Redesigning a minibinder against a periplasmic substrate-binding protein

The starting design was this 71-residue minibinder: MNEDGFTREQKARYMKYIFPMAFEAAREEGKTDPEEIHATFMKNYRIFLTDEDMEEIGKELLPLARELAKE

Its target was a substrate-binding periplasmic protein from Betaproteobacteria: MVVDTSAVMPEARIEGRRVLDGLHADLGAALARRLGRPVQMLALPRKRIAQALQSGEADLVCDYQSAWLPGPFAWSRAFIPDQTVLVTAAATPAPAGLAAVAGQPVGTVLGYAYPEVAAALGSGLVRDDAPDAVANLRKLELGRVPHVVTGRRLLDYQRRVGSFKLALHPPLVVAEVLGQCGLSPRSGVTLKALNAAIQGMVAEGELGRILGKYR

Modelled complex:
């Protein structure tokens, strides 16, 4: 399974090229076990993931959606819950809705599309990109931006472990997200087998235990 | 004072989304009792839910289990 090298907890803890912990590591191990294959985690830059899947260097990527990664990939049933949220520092007036931040800097992660934000703001979307989601939240803490778009699971984790402490208005939900796994056309794993592994993980409560560990 | 985490309504929507997968798996194993399938599913997800979520979401899922049993 391939993981983006810019991934941070709770999604992944990466040291060098090794994936040491996180939601993606646990999903990879669970899928490998259910598929009867050895687990191998591969950390690659986001822009290389499609090529790695096309070439067969990686069998699959998880916590993606088919629209995010065009190519000859087969896509599993969606099963990984998250939300895209807009967060605003408590010292900044709370926006009444997403459209209210048009023309204001919004902290984003480089290479992420944010289609719901782009649709709402159009040319009024002023991106202030960071290399990863932790750096993005740090900009909000430092007052570099008044708003940040981030994943809800990541925000909640970083607050719970004490890595992010800034007082916020209630997060504004931009989108509900359901992650899938994308399967390489060169993999010996079939889409049917992948979906059966996901169904088993759901049915046996393993998915609930993995999600509960990183809430 | 904002609380972290998903609301009960958000958790309920997700649980309603994944429950048919678990029901399909149980049916493939030859299980037929919707109340038993429902109870097993709720038990398997207790670590994802609070005790209040277990009670309220369990009530919301039970009609879905009965509908799926008719298929």
């Amino acid at each position: 399974m391939v993981v983006d090298t810019s991934a941070v907890m709770p999604e992944a803890r990466i040291e060098g090229r090794r994936v040491l912990d996180g939601l993606h590591a646990d999903l990879g191990a669970a899928l490998a076990r259910r598929l009867g294959r050895p687990v191998q985690m591969l950390a690659l830059p986001r822009k290389r993931i499609a090529q790695a899947l096309q070439s067969g260097e990686a069998d699959l990527v998880c916590d993606y959606q088919s629209a995010w990664l065009p190519g000859p990939f087969a896509w599993s049933r969606a099963f990984i819950p998250d939300q895209t949220v807009l967060v605003t520092a408590a010292a900044t007036p709370a926006p009444a809705g997403l459209a209210a931040v048009a023309g204001q800097p919004v902290g984003t992660v480089l290479g992420y599309a944010y289609p719901e934000v782009a649709a709402a703001l159009g040319s009024g979307l002023v991106r202030d990109d960071a290399p990863d989601a932790v750096a993005n939240l740090r900009k909000l803490e430092l007052g570099r931006v008044p708003h940040v778009v981030t994943g809800r699971r990541l925000l909640d984790y970083q607050r719970r472990v004490g890595s992010f402490k800034l007082a916020l208005h209630p997060p504004l939900v931009v989108a509900e997200v359901l992650g899938q796994c994308g399967l390489s056309p060169r993999s010996g794993v079939t889409l049917k087998a992948l979906n059966a592994a996901i169904q088993g993980m759901v049915a046996e409560g393993e998915l609930g235990r993995i999600l509960g560990k990183y809430r | 004072m904002n609380e972290d985490g998903f609301t009960r309504e958000q958790k309920a929507r997700y649980m309603k989304y994944i429950f048919p997968m678990a029901f399909e798996a149980a049916r493939e194993e030859g299980k037929t009792d919707p109340e038993e399938i429902h109870a097993t599913f709720m038990k398997n997800y207790r670590i994802f839910l609070t005790d209040e979520d277990m009670e309220e979401i369990g009530k919301e899922l039970l009609p879905l289990a009965r509908e799926l049993a008719k298929e």

All structures and outcomes here were computed, and none was checked by experiment.

The binder's first helix lay across the site, with Tyr14 and Tyr17 hydrogen-bonding to the backbone of target Phe79 and Ala78, and Ile18 and Met21 resting on target Val202. From the second helix, Asn44 and Tyr45 bonded to the backbone of target Ala203 and Val202. The binder's opening loop set Gly5 and Phe6 against target Arg152.

1. F6D/M21I/A22S was predicted to bind more weakly than the starting design. Binder Asp6 lost the ring's contacts with target Asp82, Gln83 and Arg152, Ser22 only grazed target Ala203, and Ile21 kept methionine's partners. The pose also shifted, and binder Gly5 lost its bond to target Arg152. No single change could be blamed, and the start remained the incumbent.

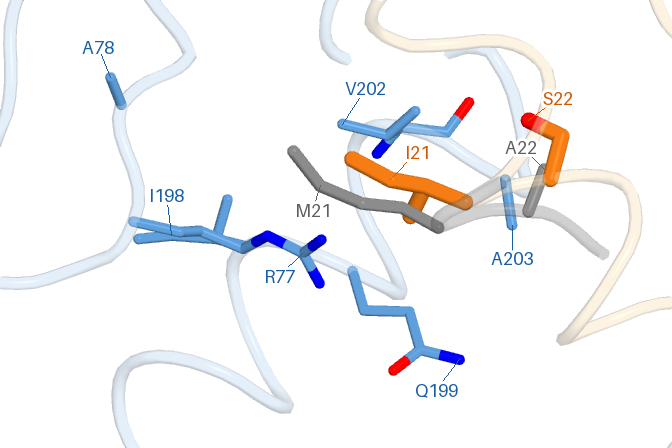
M21I/A22S near target Arg77, Gln199, Val202 and Ala203, with old side chains gray, new ones orange and target residues blue. Here and below, any dashes link polar atoms that lie close in one sampled model; the text follows the consensus of the predictions, so the two can differ.

2. Y17F/Y45T came out far behind in the prediction and was dropped. Both binder tyrosines had hydrogen-bonded to the target backbone, at Ala78 and Val202, and the variant could not be placed reliably. Phenylalanine lacks the hydroxyl and threonine has much less reach, so losing either bond, or both, may have been responsible.

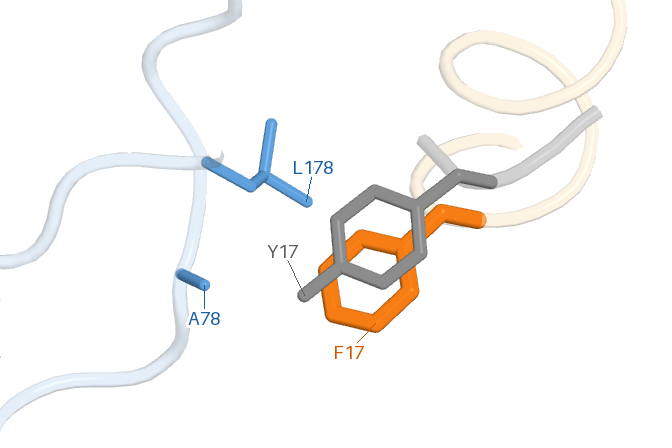
Y17F beside target Ala78 and Leu178.

3. I18P was predicted to bind far worse, leaving the incumbent in place. Binder Ile18 had leaned on target Val202, whereas the proline variant had no convincing docked position. Proline lacks the backbone hydrogen that a helix needs, so it probably distorted the main binding helix as well as removing a hydrophobic contact.

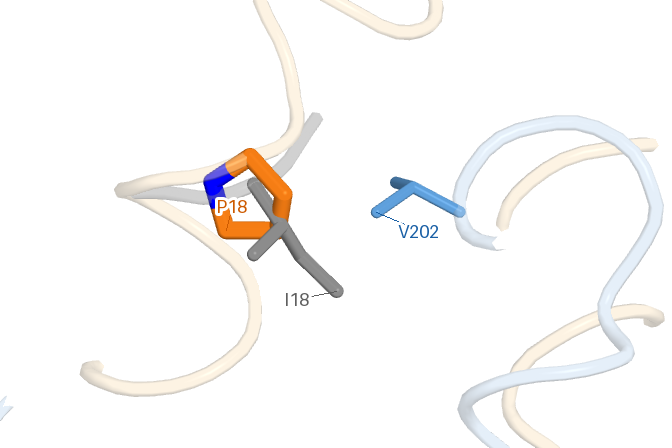
I18P by target Val202, with the variant laid onto the earlier pose.

4. Q10S was predicted to bind more tightly and became the incumbent. In the binder's first helix, Gln10 had only brushed target Gln83, Val173 and Glu176, while Ser10 made a hydrogen bond to Glu176. The short side chain likely held its hydroxyl at a good distance from the carboxylate, with little flexibility to give up.

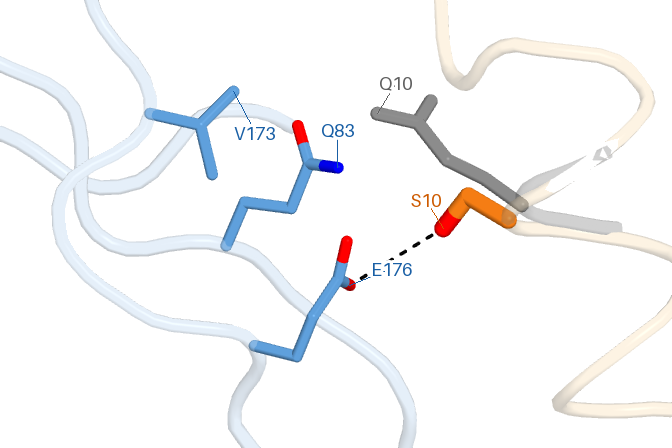
Q10S with target Gln83, Val173 and Glu176.

5. F6W/S10Q fell far behind the incumbent in the prediction and was discarded. Binder Phe6 had touched target Pro81, Asp82, Gln83 and Arg152, but Trp6 kept only Pro81. Restoring binder Gln10 traded the bond to target Glu176 for one to Gln83, and binder Gly5 lost its bonds to target Arg152 and Asp156. The loop appeared to have loosened, though this round could not apportion the damage.

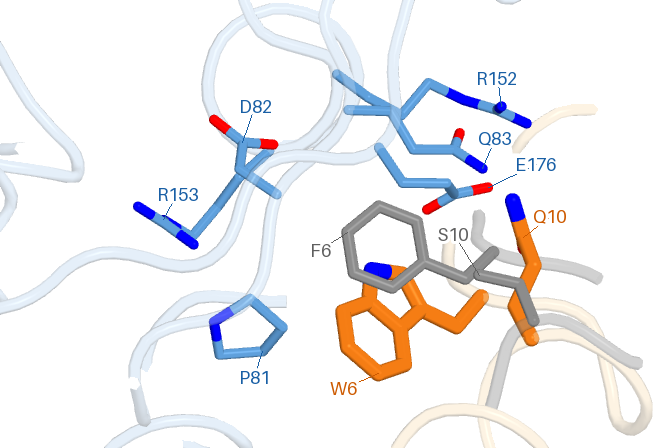
F6W/S10Q among target Pro81, Asp82, Gln83, Arg152 and Glu176.

6. With Y14W/Y45I, the design was predicted to bind much more weakly, so neither change was kept. Binder Trp14 preserved the backbone bond to target Phe79 and most of tyrosine's packing. Binder Ile45, however, lost the bond to target Val202 and scarcely reached Gly208, making it the likelier culprit. Binder Tyr17 also lost its bond to target Ala78.

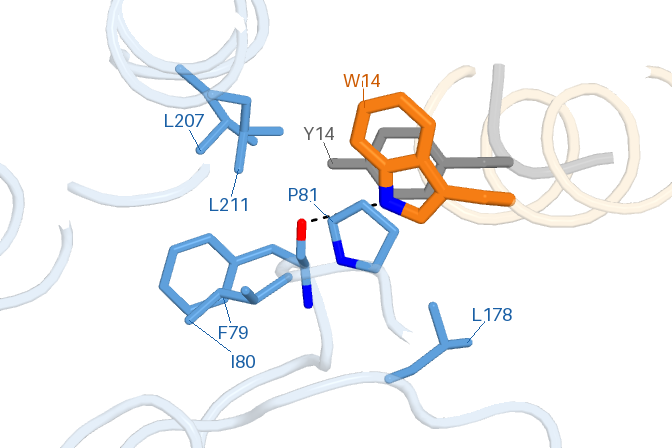
Y14W against target Phe79, Pro81, Leu178 and Leu211.

7. M21R/N44F/I47E was predicted to bind far worse and was set aside. Binder Met21 had lain against target Arg77, Gln199 and Val202, Asn44 had bonded to target Ala203, and Ile47 had touched target Gly212. No dependable pose emerged for the variant. Placing an arginine beside target Arg77 and removing the amide at binder position 44 were both plausible costs.

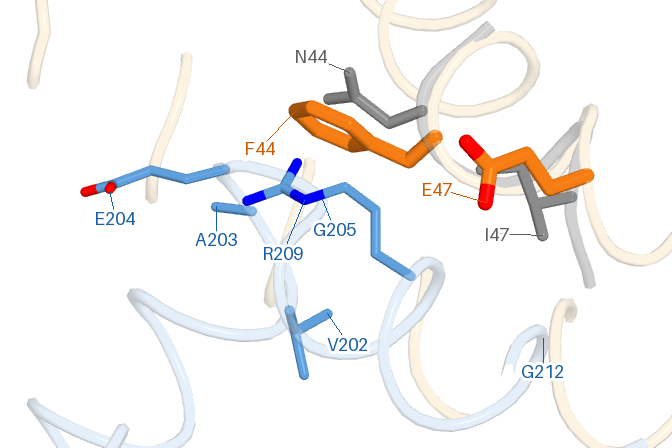
N44F/I47E laid onto the earlier pose, near target Ala203, Gly205, Arg209 and Gly212.

8. F6E came out about level in the prediction, and the incumbent stayed. Binder Glu6 gave up the ring's packing on target Pro81, Asp82, Gln83 and Arg152 for a faint touch on Val173, and binder Gly5 lost its hydrogen bonds. The contacts did not explain why this cost so little; perhaps the loop contributed less than it appeared to.

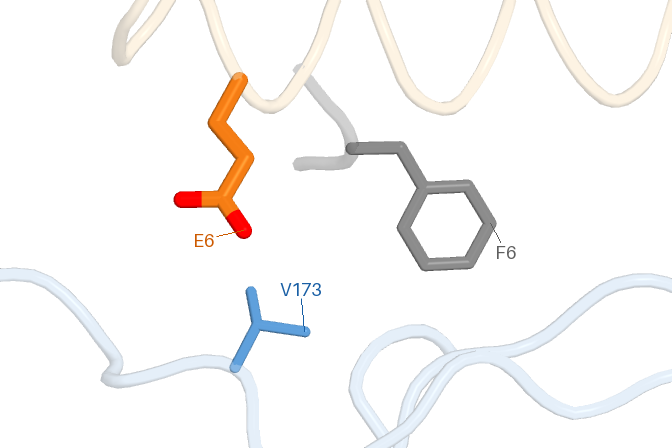
F6E near target Val173, with the old binder laid onto the new pose.

9. E3I/F41R was predicted to bind much more weakly and went no further. Binder position 3, in the loop, lost only a marginal contact with target Arg152. In the second helix, Phe41 had hardly met target Val202, while Arg41 gained a backbone bond to target Ala203. Binder Tyr14 slipped off target Leu211, but these differences did not readily explain so large a drop.

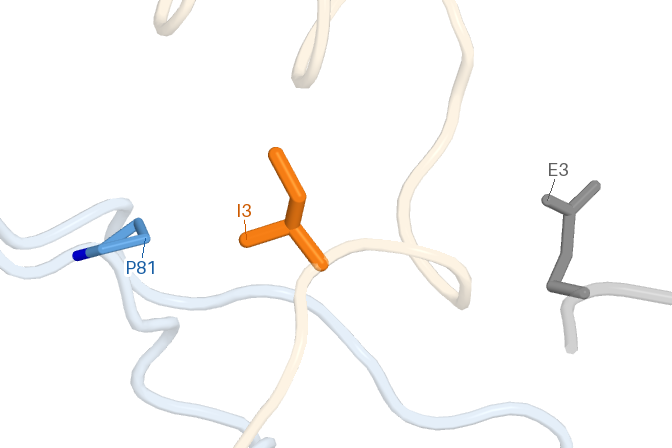
E3I and target Pro81, with the old binder laid onto the new pose.

10. N2M/F6W/E24T came out ahead in the prediction, and all three changes were carried forward. Binder Thr24 settled against target Gln199, where Glu24 had lacked a steady partner in the incumbent. Binder Trp6 covered target Pro81, Asp82 and Gln83, and position 2 still made no lasting contact. The new packing may have outweighed losses such as binder Gly5's bond to target Asp156, but no change was tested alone.

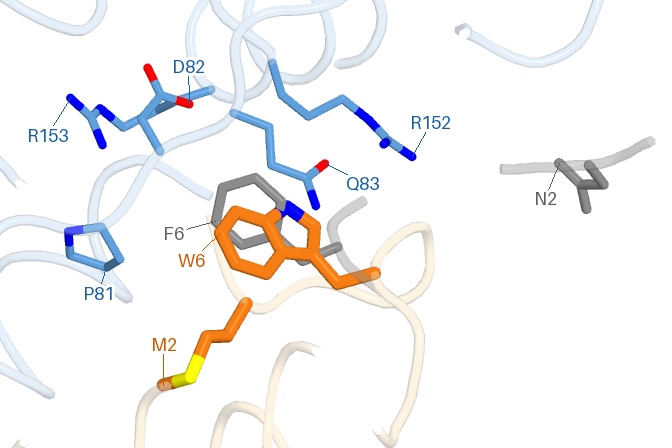
N2M/F6W with target Pro81, Asp82, Gln83 and Arg152.

11. Y14W/Y17N was predicted to bind better and took over as the incumbent. Both new binder residues kept the backbone bonds to target Phe79 and Ala78. Trp14 regained the contact with target Leu211 lost in the previous round, and binder Ile18 and Met21 now reached target Phe79. A larger ring paired with a smaller neighbor one turn along may have seated the helix more snugly. This also strengthened the suspicion against Y45I in round 6.

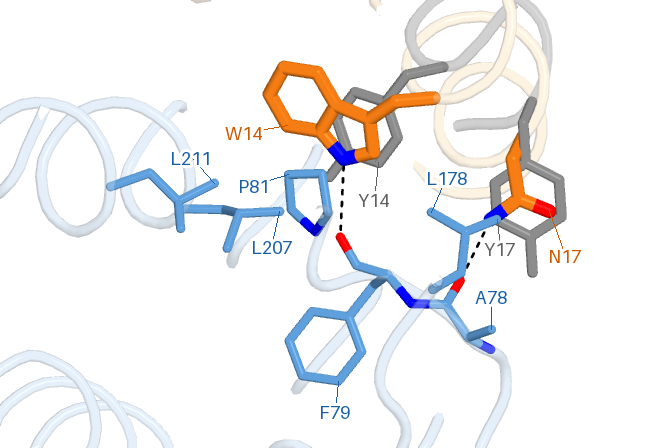
Y14W/Y17N alongside target Ala78, Phe79, Pro81, Leu178 and Leu211.

12. R13Q/I18R finished far behind in the prediction and was not retained. Binder Arg13 had rested on target Glu176, and Ile18 on target Phe79 and Val202; the variant gave no trustworthy pose. Forcing a charge into that hydrophobic patch was a likely cause, though removing the positive charge beside target Glu176 could have added to it.

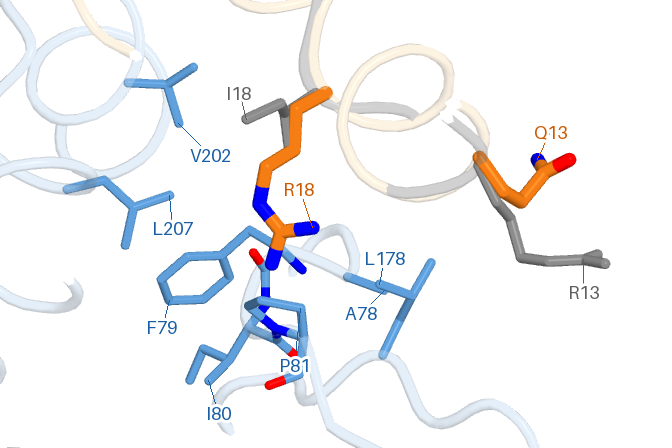
R13Q/I18R laid onto the earlier pose, by target Phe79, Pro81, Leu178 and Val202.

13. R13N/W14I/N17M was predicted to bind far more weakly, and the incumbent held. Binder Asn13 let go of target Glu176, Ile14 touched only target Pro81, and Met17 only target Leu178. Neither hydrophobic replacement could supply the side-chain bonds to the backbone of target Phe79 and Ala78, which probably mattered. A new salt bridge from binder Asp4 to target Arg215 did not compensate.

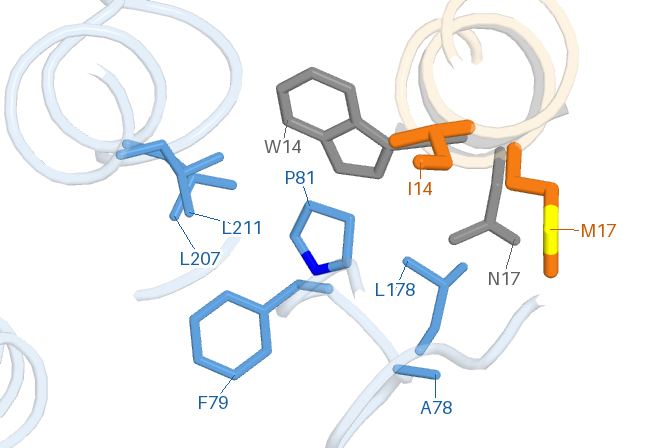
W14I/N17M facing target Ala78, Phe79, Pro81 and Leu178.

14. N44H was predicted to bind about as well as the incumbent and was not adopted. Like asparagine, binder His44 bonded to the backbone of target Ala203 and touched Gly205, and it added contact with Glu204. Both side chains can donate a hydrogen bond, which presumably made them interchangeable here.

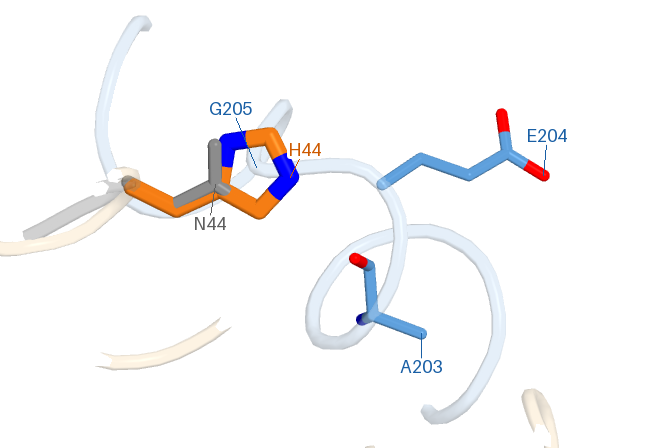
N44H next to target Ala203, Glu204 and Gly205.

15. P20Y/E29F/N44L came out far behind in the prediction and was rejected. Binder Tyr20 gained packing on target Arg77, and Phe29 removed a negative charge near target Glu204. Binder Leu44 touched Glu204 too, but lost the backbone bond to target Ala203. Given the histidine result, that missing bond was a reasonable suspect, although the other changes could not be cleared.

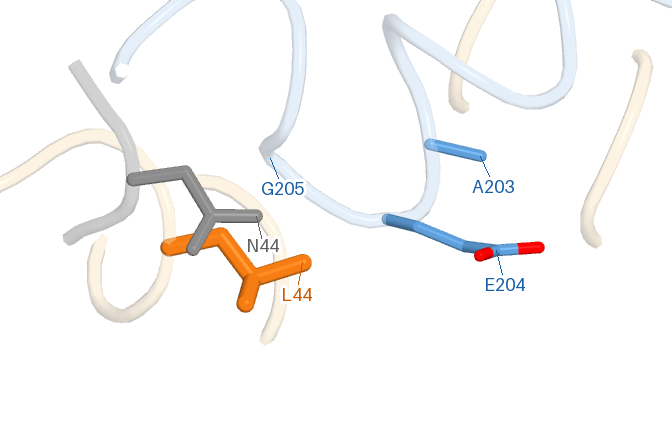
N44L next to target Ala203, Glu204 and Gly205.

The best design was the one from round 11, carrying N2M/F6W/Q10S/Y14W/Y17N/E24T, and it was predicted to bind far better than the start: MMEDGWTRESKARWMKNIFPMAFTAAREEGKTDPEEIHATFMKNYRIFLTDEDMEEIGKELLPLARELAKE

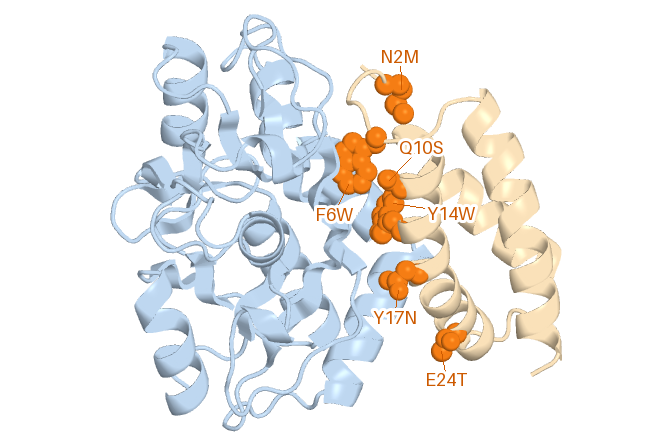
The whole final complex, with the target pale blue, the binder pale orange and side chains that differ from the start as orange spheres.

Overall, the predictions favored binder side chains that hydrogen-bonded to the target's exposed backbone while their neighbors covered its hydrophobic surface. In the first helix, that meant a large aromatic donor at position 14 for target Phe79 and a donor at 17 for target Ala78, with tryptophan and asparagine the best pair tried. In the second, it meant asparagine or histidine at 44 for target Ala203 and tyrosine at 45 for target Val202. Binder Ile18 and Met21 supplied nonpolar packing over target Phe79 and Val202. A small hydroxyl at binder position 10, facing target Glu176, gave the only gain traced to a single change.

Binder position 6 was less demanding, since glutamate did about as well as phenylalanine. The predictions argued most directly against proline at 18, within the binding helix. On the less certain evidence of combined changes, they also disfavored arginine at 18, 21 or 41, and replacements at 14, 17, 44 or 45 that could no longer hydrogen-bond to the target backbone.